Researcher: The target is a metallo-beta-lactamase domain-containing protein from Geobacillus.

Target sequence: MIPTPGHAVDHVVFLNRETGQLFSGDLYCQEKTKVILREEDIPTIIASLQRVLAHDFGDVFCAHAGYLPNGREALQRKLDYLLELQDTIIDLYKNGMPPKQIQALLFPKKYPIVFFSRGEWDSLHIIRSVIRHYQAKQQAS

Starting minibinder: SPHRRDLRRITTFLRENRRRLTEDDVFFFMSFVELLAERNAAAGGGDDLIVQRMVSDAMTLLREILREIRQ

Predicted starting complex, target first:
């Protein structure tokens, strides 16, 4: 059992070390995260992926997507994507772009879930979680 | 119950639009259906058989749509 906060405070994944099987829960549903819950935090999801990838496993079973072919590689691609996304958001923010403009540039597609969830899922939450973390790091230094 | 209304709205939308949904849409709606189930349980409605059935039906429909997308 490996703690993987980010989606929920108490979210965990399960690793069977004898079989090399990882049960990823909600940590992986798709490679490219397009929306998150208001309470979710991209930097925390990145840290959780890094922690999981430090373990030895091959097969991944996602709660929603099922068995993931080359599951370890899929998680690595997700991590790489989120790291690049985070860096891009920080760069745009440092150049003076406000969060809503960053959202319009990086996430132009509208997803039905935003409407049905009344904004509880939104790509704006991705952007604000990254900026919040960046600001916290700047103040701690 | 507001959860029954939301689940009904979701199921209707999925049926009417199933050919236009992407894998991303399916996974987002799976997460939302699960969130609604969690909220119902937290509000003391965890033994509401109607909500439980609506959650199960929505998840079954979402899995069917996912299978169609992947073929």

Modeller: Every structure and outcome here comes from a computed prediction, not a measurement.

Researcher: Is the binder variant p.Phe32Tyr/p.Glu34Leu/p.Leu66Ala an improvement on the start?

Modeller: No, it is predicted to be on par. In helix 2, Tyr32 keeps target Ile113, Ser117 and Trp121 but leaves Phe116, which binder Ile10 picks up. Leu34 gives up a hydrogen bond to target His64 but removes a negative charge near target Asp26, so these effects may cancel.

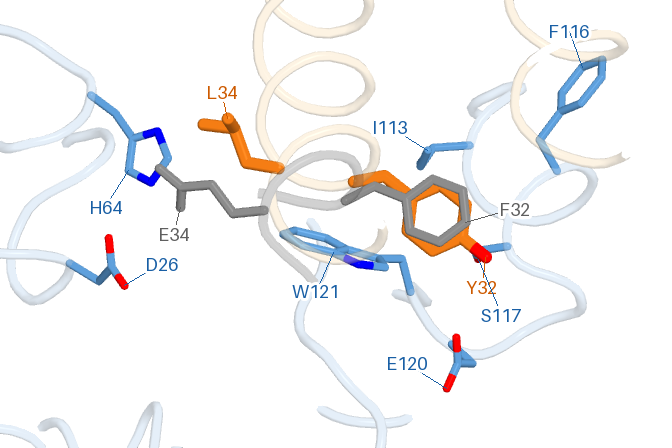
Positions 32 and 34 carry p.Phe32Tyr/p.Glu34Leu near target His64 and Trp121, with old side chains gray, new ones orange and target residues blue. Dashes in these pictures mark polar contacts in a single prediction; some don't hold up in repeat predictions, and the text doesn't count them.

Researcher: Would p.Asp25Tyr/p.Phe32Tyr/p.Leu66Phe/p.Arg70Glu bind more weakly or more strongly?

Modeller: Much more weakly, by prediction, and no reliable pose emerges. Originally, Asp25 rests on target Pro112 and Arg70 hydrogen-bonds to target Ala65's backbone. Added bulk or reversed charge could be responsible.

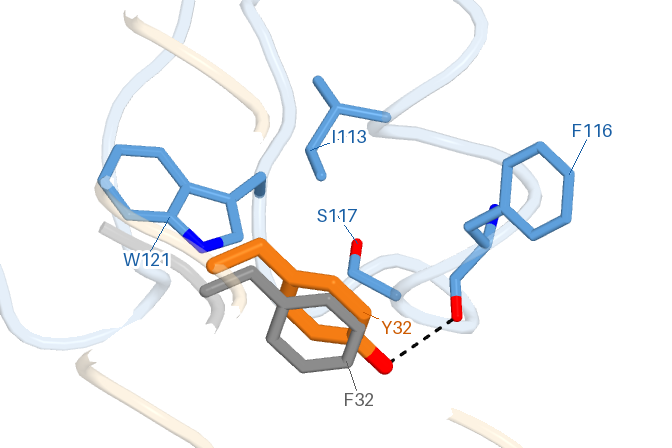
Replacement p.Phe32Tyr is shown with target Ile113, Phe116 and Trp121.

Researcher: Is p.Phe27Glu/p.Phe32Tyr/p.Leu66Val/p.Arg70Ser affinity-enhancing, affinity-reducing or neutral?

Modeller: Affinity-reducing in the model. Phe27 spans target Cys29, Gln30, His64 and Ala65, whereas Glu27 reaches only His64, with a hydrogen bond. Ser70 loses the backbone bond. An acid may suit that ring's site poorly.

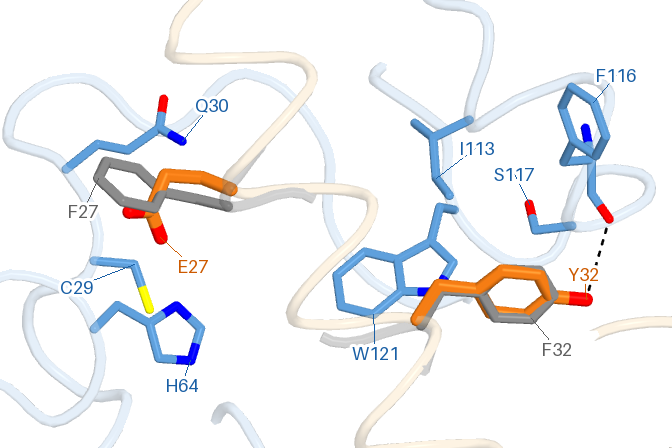
Replacements p.Phe27Glu/p.Phe32Tyr appear with target His64 and Phe116.

Researcher: Does p.Arg9Phe/p.Phe28Tyr/p.Phe29Tyr do anything to binding?

Modeller: Yes, it is predicted to weaken it. Phe9 still touches target Phe116. Tyr28 trades target Tyr111 for contacts including backbone hydrogen bonds to Lys34 and Val35, while Tyr29 loses target Pro112. Burying hydroxyls may cost more than those bonds repay.

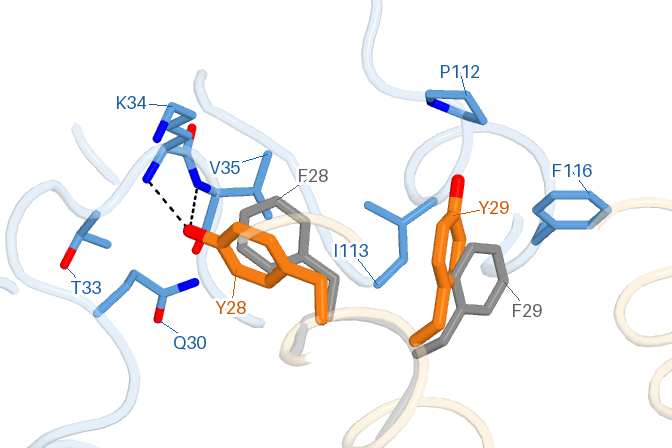
Replacements p.Phe28Tyr/p.Phe29Tyr appear with target Lys34, Val35 and Pro112.

Researcher: Does p.Phe27Trp/p.Phe32Ile/p.Glu34Leu improve on the current lead, still the starting design?

Modeller: No, it is a large predicted step backward, without a trustworthy pose. Leu34 was tolerated earlier, so suspicion falls on the larger ring at 27 or on branched Ile32 replacing a flat ring against target Phe116 and Trp121.

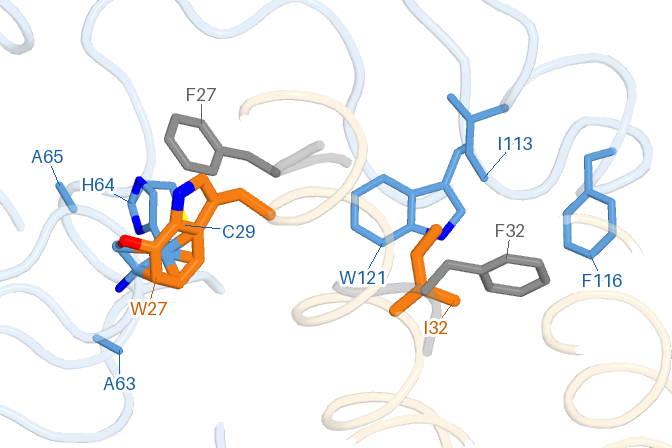
Replacements p.Phe27Trp/p.Phe32Ile appear with target His64, Phe116 and Trp121.

Researcher: Would p.Phe28Gln/p.Phe32Tyr/p.Glu38Arg/p.Val51Phe bind more weakly or more strongly?

Modeller: More strongly, the model suggests, and all four replacements carry forward. Gln28 keeps target Val35 and Ile113 but loses Tyr111. Tyr32 leaves target Phe116, while binder Ile10 gains it and binder Ser31 meets target Trp121. Neither Arg38 nor Phe51 makes steady contact, and no single replacement can be credited.

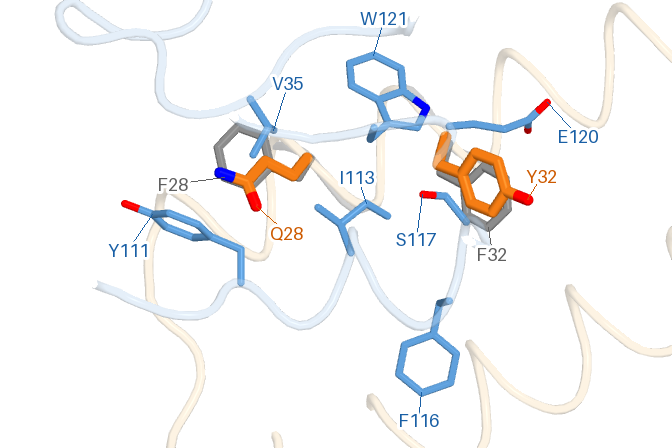
Replacements p.Phe28Gln/p.Phe32Tyr appear with target Val35, Ile113 and Trp121.

Researcher: How would you categorise p.Phe29Tyr/p.Glu34His/p.Arg39Tyr against this new lead?

Modeller: Strongly affinity-reducing in the prediction, which finds no dependable pose. The replacements add a hydroxyl against nonpolar target Pro112, Ile113 and Phe116, alter the partner of target His64, and remove Arg39's salt bridge to target Glu120. Any could matter.

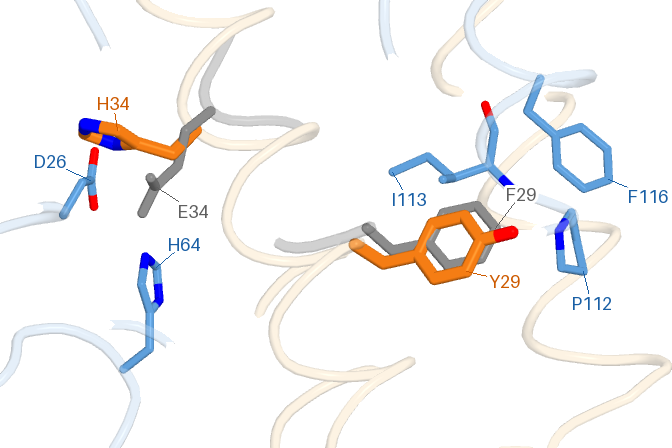
Replacements p.Phe29Tyr/p.Glu34His appear with target His64, Pro112 and Ile113.

Researcher: Does p.Asp24Phe/p.Phe27Ser/p.Gln28His/p.Arg70Val change binding at all?

Modeller: Not really, it is predicted neutral. Phe24 swaps polar bonds to target Gln30 and Lys34 for packing against them and Tyr111, and His28 adds target Trp121. That may offset Ser27 and Val70 losing contact.

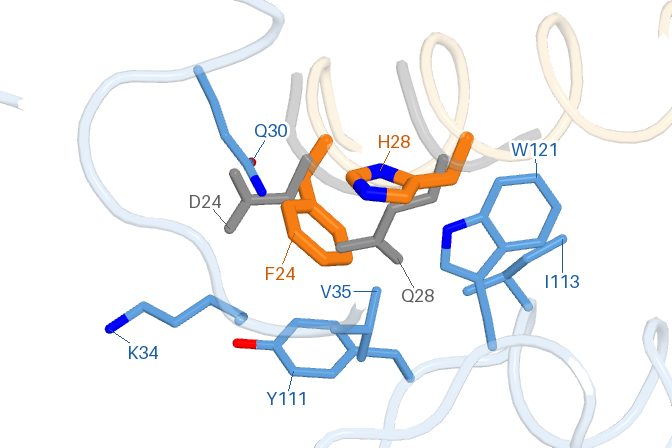
Replacements p.Asp24Phe/p.Gln28His appear with target Lys34, Tyr111 and Trp121.

Researcher: Is p.Arg9Met/p.Gln28Phe/p.Tyr32Phe an improvement?

Modeller: No, it is modelled as on par. Met9 stays on target Phe116, and the restored phenylalanines regain target Tyr111 and Phe116, while binder Asp25 and Ser31 lose contacts. This hints that the lead's advantage doesn't depend on Gln28 and Tyr32.

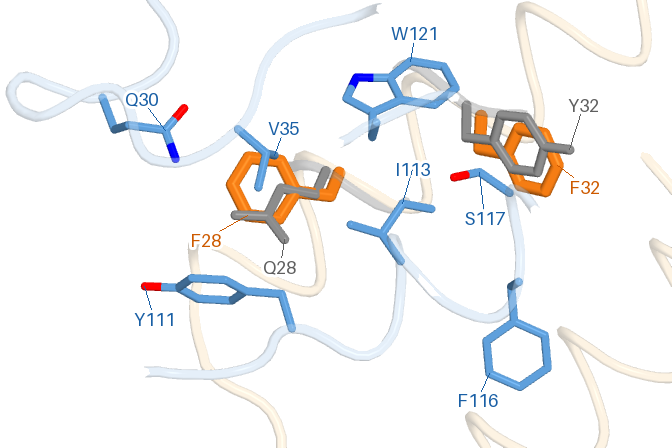
Replacements p.Gln28Phe/p.Tyr32Phe appear with target Tyr111, Phe116 and Trp121.

Researcher: Would p.Arg9Ile/p.Phe27Leu/p.Arg70Lys be weaker or stronger?

Modeller: Probably neither, as the predictions are roughly equal. Ile9 keeps target Phe116, Leu27 retains only target Gln30, and Lys70 loses the backbone bond. Apparently neither the ring at 27 nor that bond is essential.

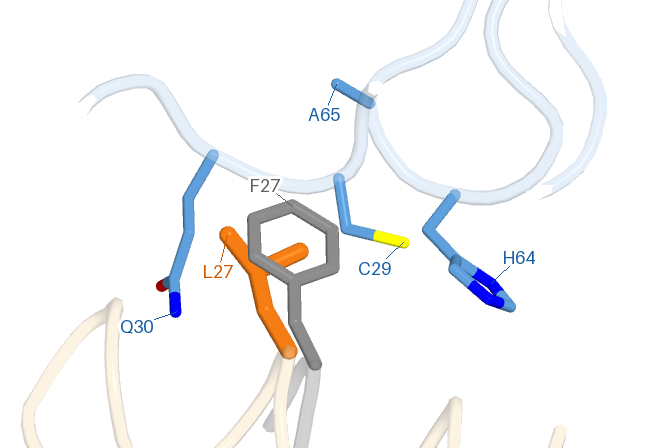
Replacement p.Phe27Leu is shown with target Gln30 and His64.

Researcher: Which category fits p.Phe13Leu/p.Glu23Lys/p.Phe27Arg/p.Phe29Ile?

Modeller: Affinity-reducing, as computed. Leu13, in helix 1, and Ile29 both lose target Pro112, and Ile29 also leaves Ile113. Lys23 and Arg27 find no steady partner, and binder Asp6 and Asp24 lose their salt bridges. Smaller side chains may cover the nonpolar patch less well.

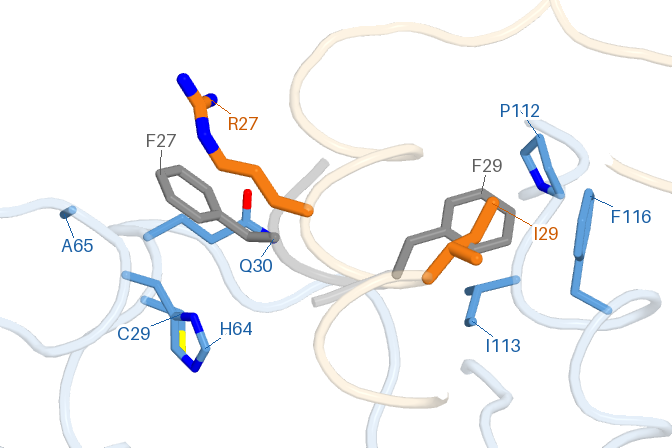
Replacements p.Phe27Arg/p.Phe29Ile appear with target His64, Pro112 and Ile113.

Researcher: Does p.Phe13Asn/p.Asp24Gln/p.Phe29Ile/p.Met59Thr affect binding?

Modeller: Yes, the model has it weakening. Asn13 shifts from target Pro112 toward Phe115, Ile29 again keeps only target Phe116, and neutral Gln24 loses the salt bridge to target Lys34. Removing both rings is again a plausible cause.

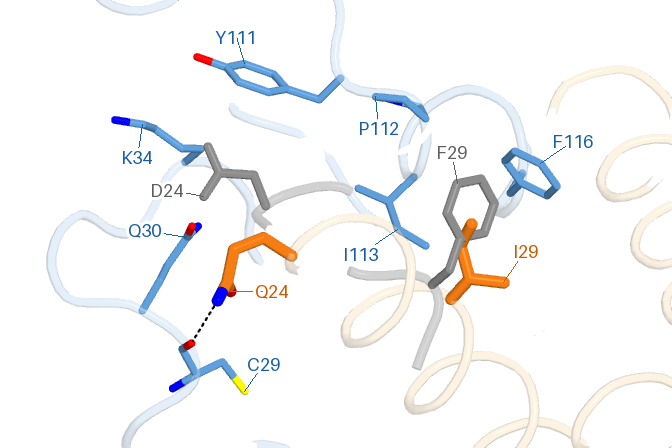
Replacements p.Asp24Gln/p.Phe29Ile appear with target Lys34, Ile113 and Phe116.

Researcher: Does p.Asp6Arg/p.Tyr32Met/p.Glu34Asp improve on the current lead?

Modeller: No, the prediction is level. Arg6 exchanges a salt bridge with target Arg118 for backbone hydrogen bonds to Phe116 and Ser117. Met32 loses target Trp121 but gains Phe116, so a flexible nonpolar chain can apparently substitute. Asp34 still bonds to target His64.

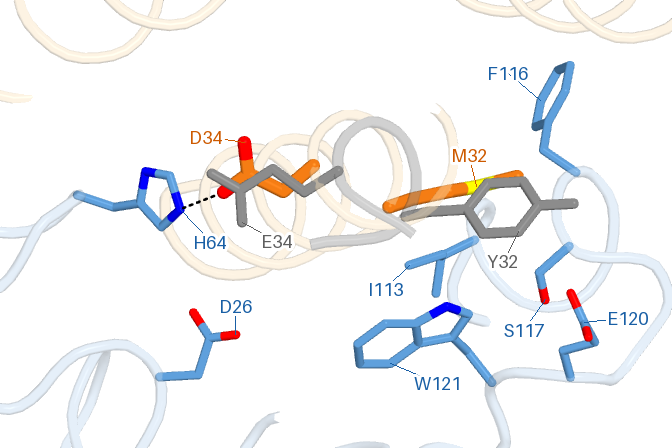
Replacements p.Tyr32Met/p.Glu34Asp appear with target His64, Phe116 and Trp121.

Researcher: Would p.Asp6Glu/p.Arg20Glu/p.Tyr32Glu/p.Glu34Ser bind more weakly or more strongly?

Modeller: More weakly, it is expected. Glu6 loses the bridge to target Arg118, while Ser34 still bonds to target His64. Glu32 hydrogen-bonds to target Trp121 but packs only against Ile113, and a charge on this largely nonpolar surface is probably costly.

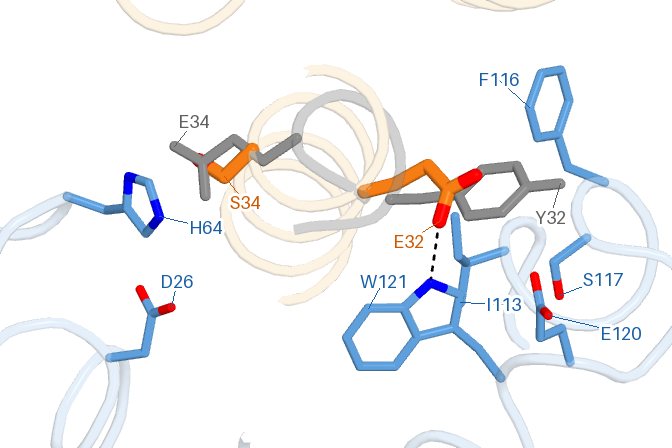
Replacements p.Tyr32Glu/p.Glu34Ser appear with target His64, Ile113 and Trp121.

Researcher: How does p.Arg9Met/p.Asp24Gln/p.Phe27Ile/p.Met30Tyr classify?

Modeller: As affinity-reducing in the model. Gln24 loses the salt bridge to target Lys34, Ile27 only grazes target Cys29 and Gln30, and Tyr30 stays against target His64. Similar losses were tolerated before, so the contacts don't settle the cause.

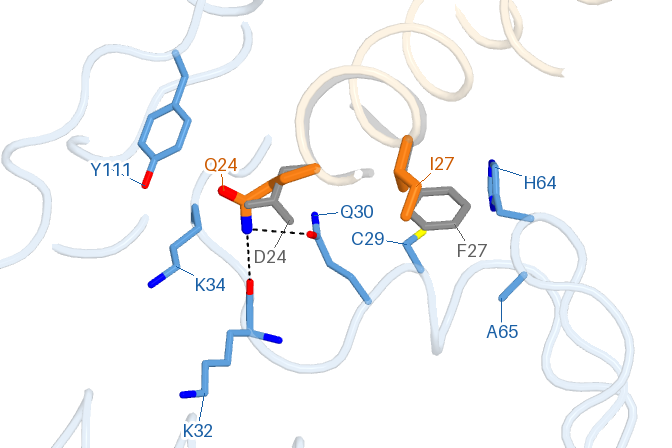
Replacements p.Asp24Gln/p.Phe27Ile appear with target Cys29, Gln30 and Lys34.

Researcher: Does p.Phe27Met/p.Tyr32Val/p.Glu34Met/p.Leu66Val do anything?

Modeller: Yes, it greatly weakens predicted binding. Met27 and Met34 hardly reach the target, the bond from 34 to target His64 disappears, and Val32 loses target Ser117. Short, branched valine may underfill the site. New salt bridges elsewhere don't compensate.

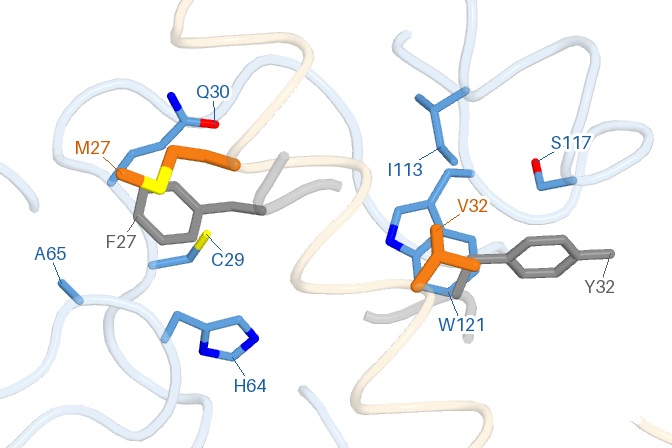
Replacements p.Phe27Met/p.Tyr32Val appear with target Cys29, Ser117 and Trp121.

Researcher: Is p.Arg9Met/p.Glu23Arg/p.Phe29Gln an improvement?

Modeller: No, it is a large predicted setback, and the binder shifts position. Met9 spreads onto target Ser117 and Arg118, but polar Gln29 gives up the packing on target Pro112, Ile113 and Phe116. Since Met9 was tolerated and position 23 is peripheral, Gln29 is the likeliest cause.

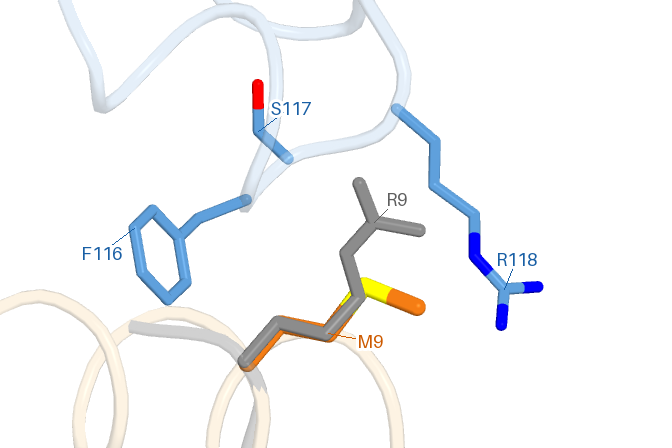
Replacement p.Arg9Met appears with target Phe116, Ser117 and Arg118, the old binder overlaid on the new pose.

Researcher: Would p.Asp6Glu/p.Arg15Glu/p.Arg20Thr be weaker or stronger?

Modeller: Stronger, by prediction, so it becomes the current lead. Glu6 loses the bridge to target Arg118, and Glu15 and Thr20 make no steady contact. Elsewhere, binder Arg9 bonds to target Phe116's backbone, Asp24 meets target Tyr111 and Arg39 pairs with target Glu39, though Phe29 leaves target Pro112. The effect may be indirect, through helix positioning or overall charge.

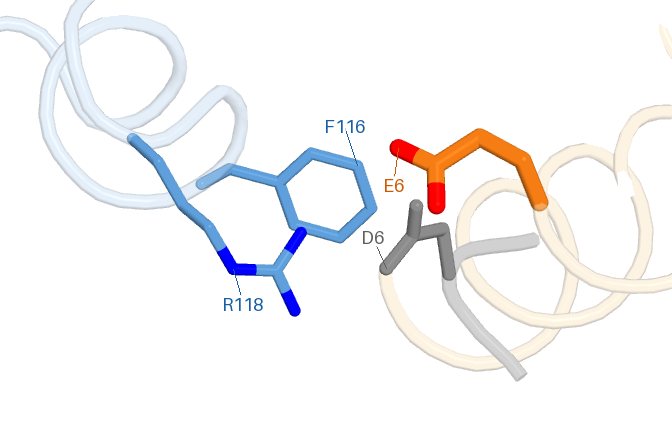
Replacement p.Asp6Glu is shown with target Phe116 and Arg118.

Researcher: Which design is best overall?

Modeller: That one, predicted to be far better than the start, with a confidently modelled interface. It carries p.Asp6Glu/p.Arg15Glu/p.Arg20Thr/p.Phe28Gln/p.Phe32Tyr/p.Glu38Arg/p.Val51Phe.

Final sequence: SPHRRELRRITTFLEENRRTLTEDDVFQFMSYVELLARRNAAAGGGDDLIFQRMVSDAMTLLREILREIRQ

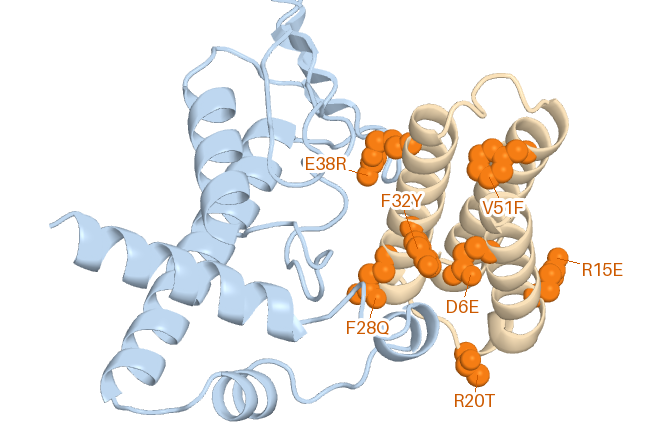
The final complex shows the target pale blue, the binder pale orange and the changed side chains as orange spheres.

Researcher: What does this target want from a binder?

Modeller: The predictions favor nonpolar cover for target Pro112, Ile113, Phe116 and Trp121, led by binder Phe13, Phe29 and position 32, where tyrosine, phenylalanine or methionine serves. Around that core, the best design pairs Asp24 with target Lys34, Arg38 with target Asp26, and Arg39 with target Glu39 and Glu120. Positions 9, 28 and 70 accept varied side chains, while 27 and 34, near target His64, tolerate some substitutions.

Every round replacing Phe13 or Phe29 fares worse, as does every round with a charge at 27 or with glutamate, valine or isoleucine at 32. Those replacements always come with others, so individual blame is uncertain, but the predictions favor avoiding them.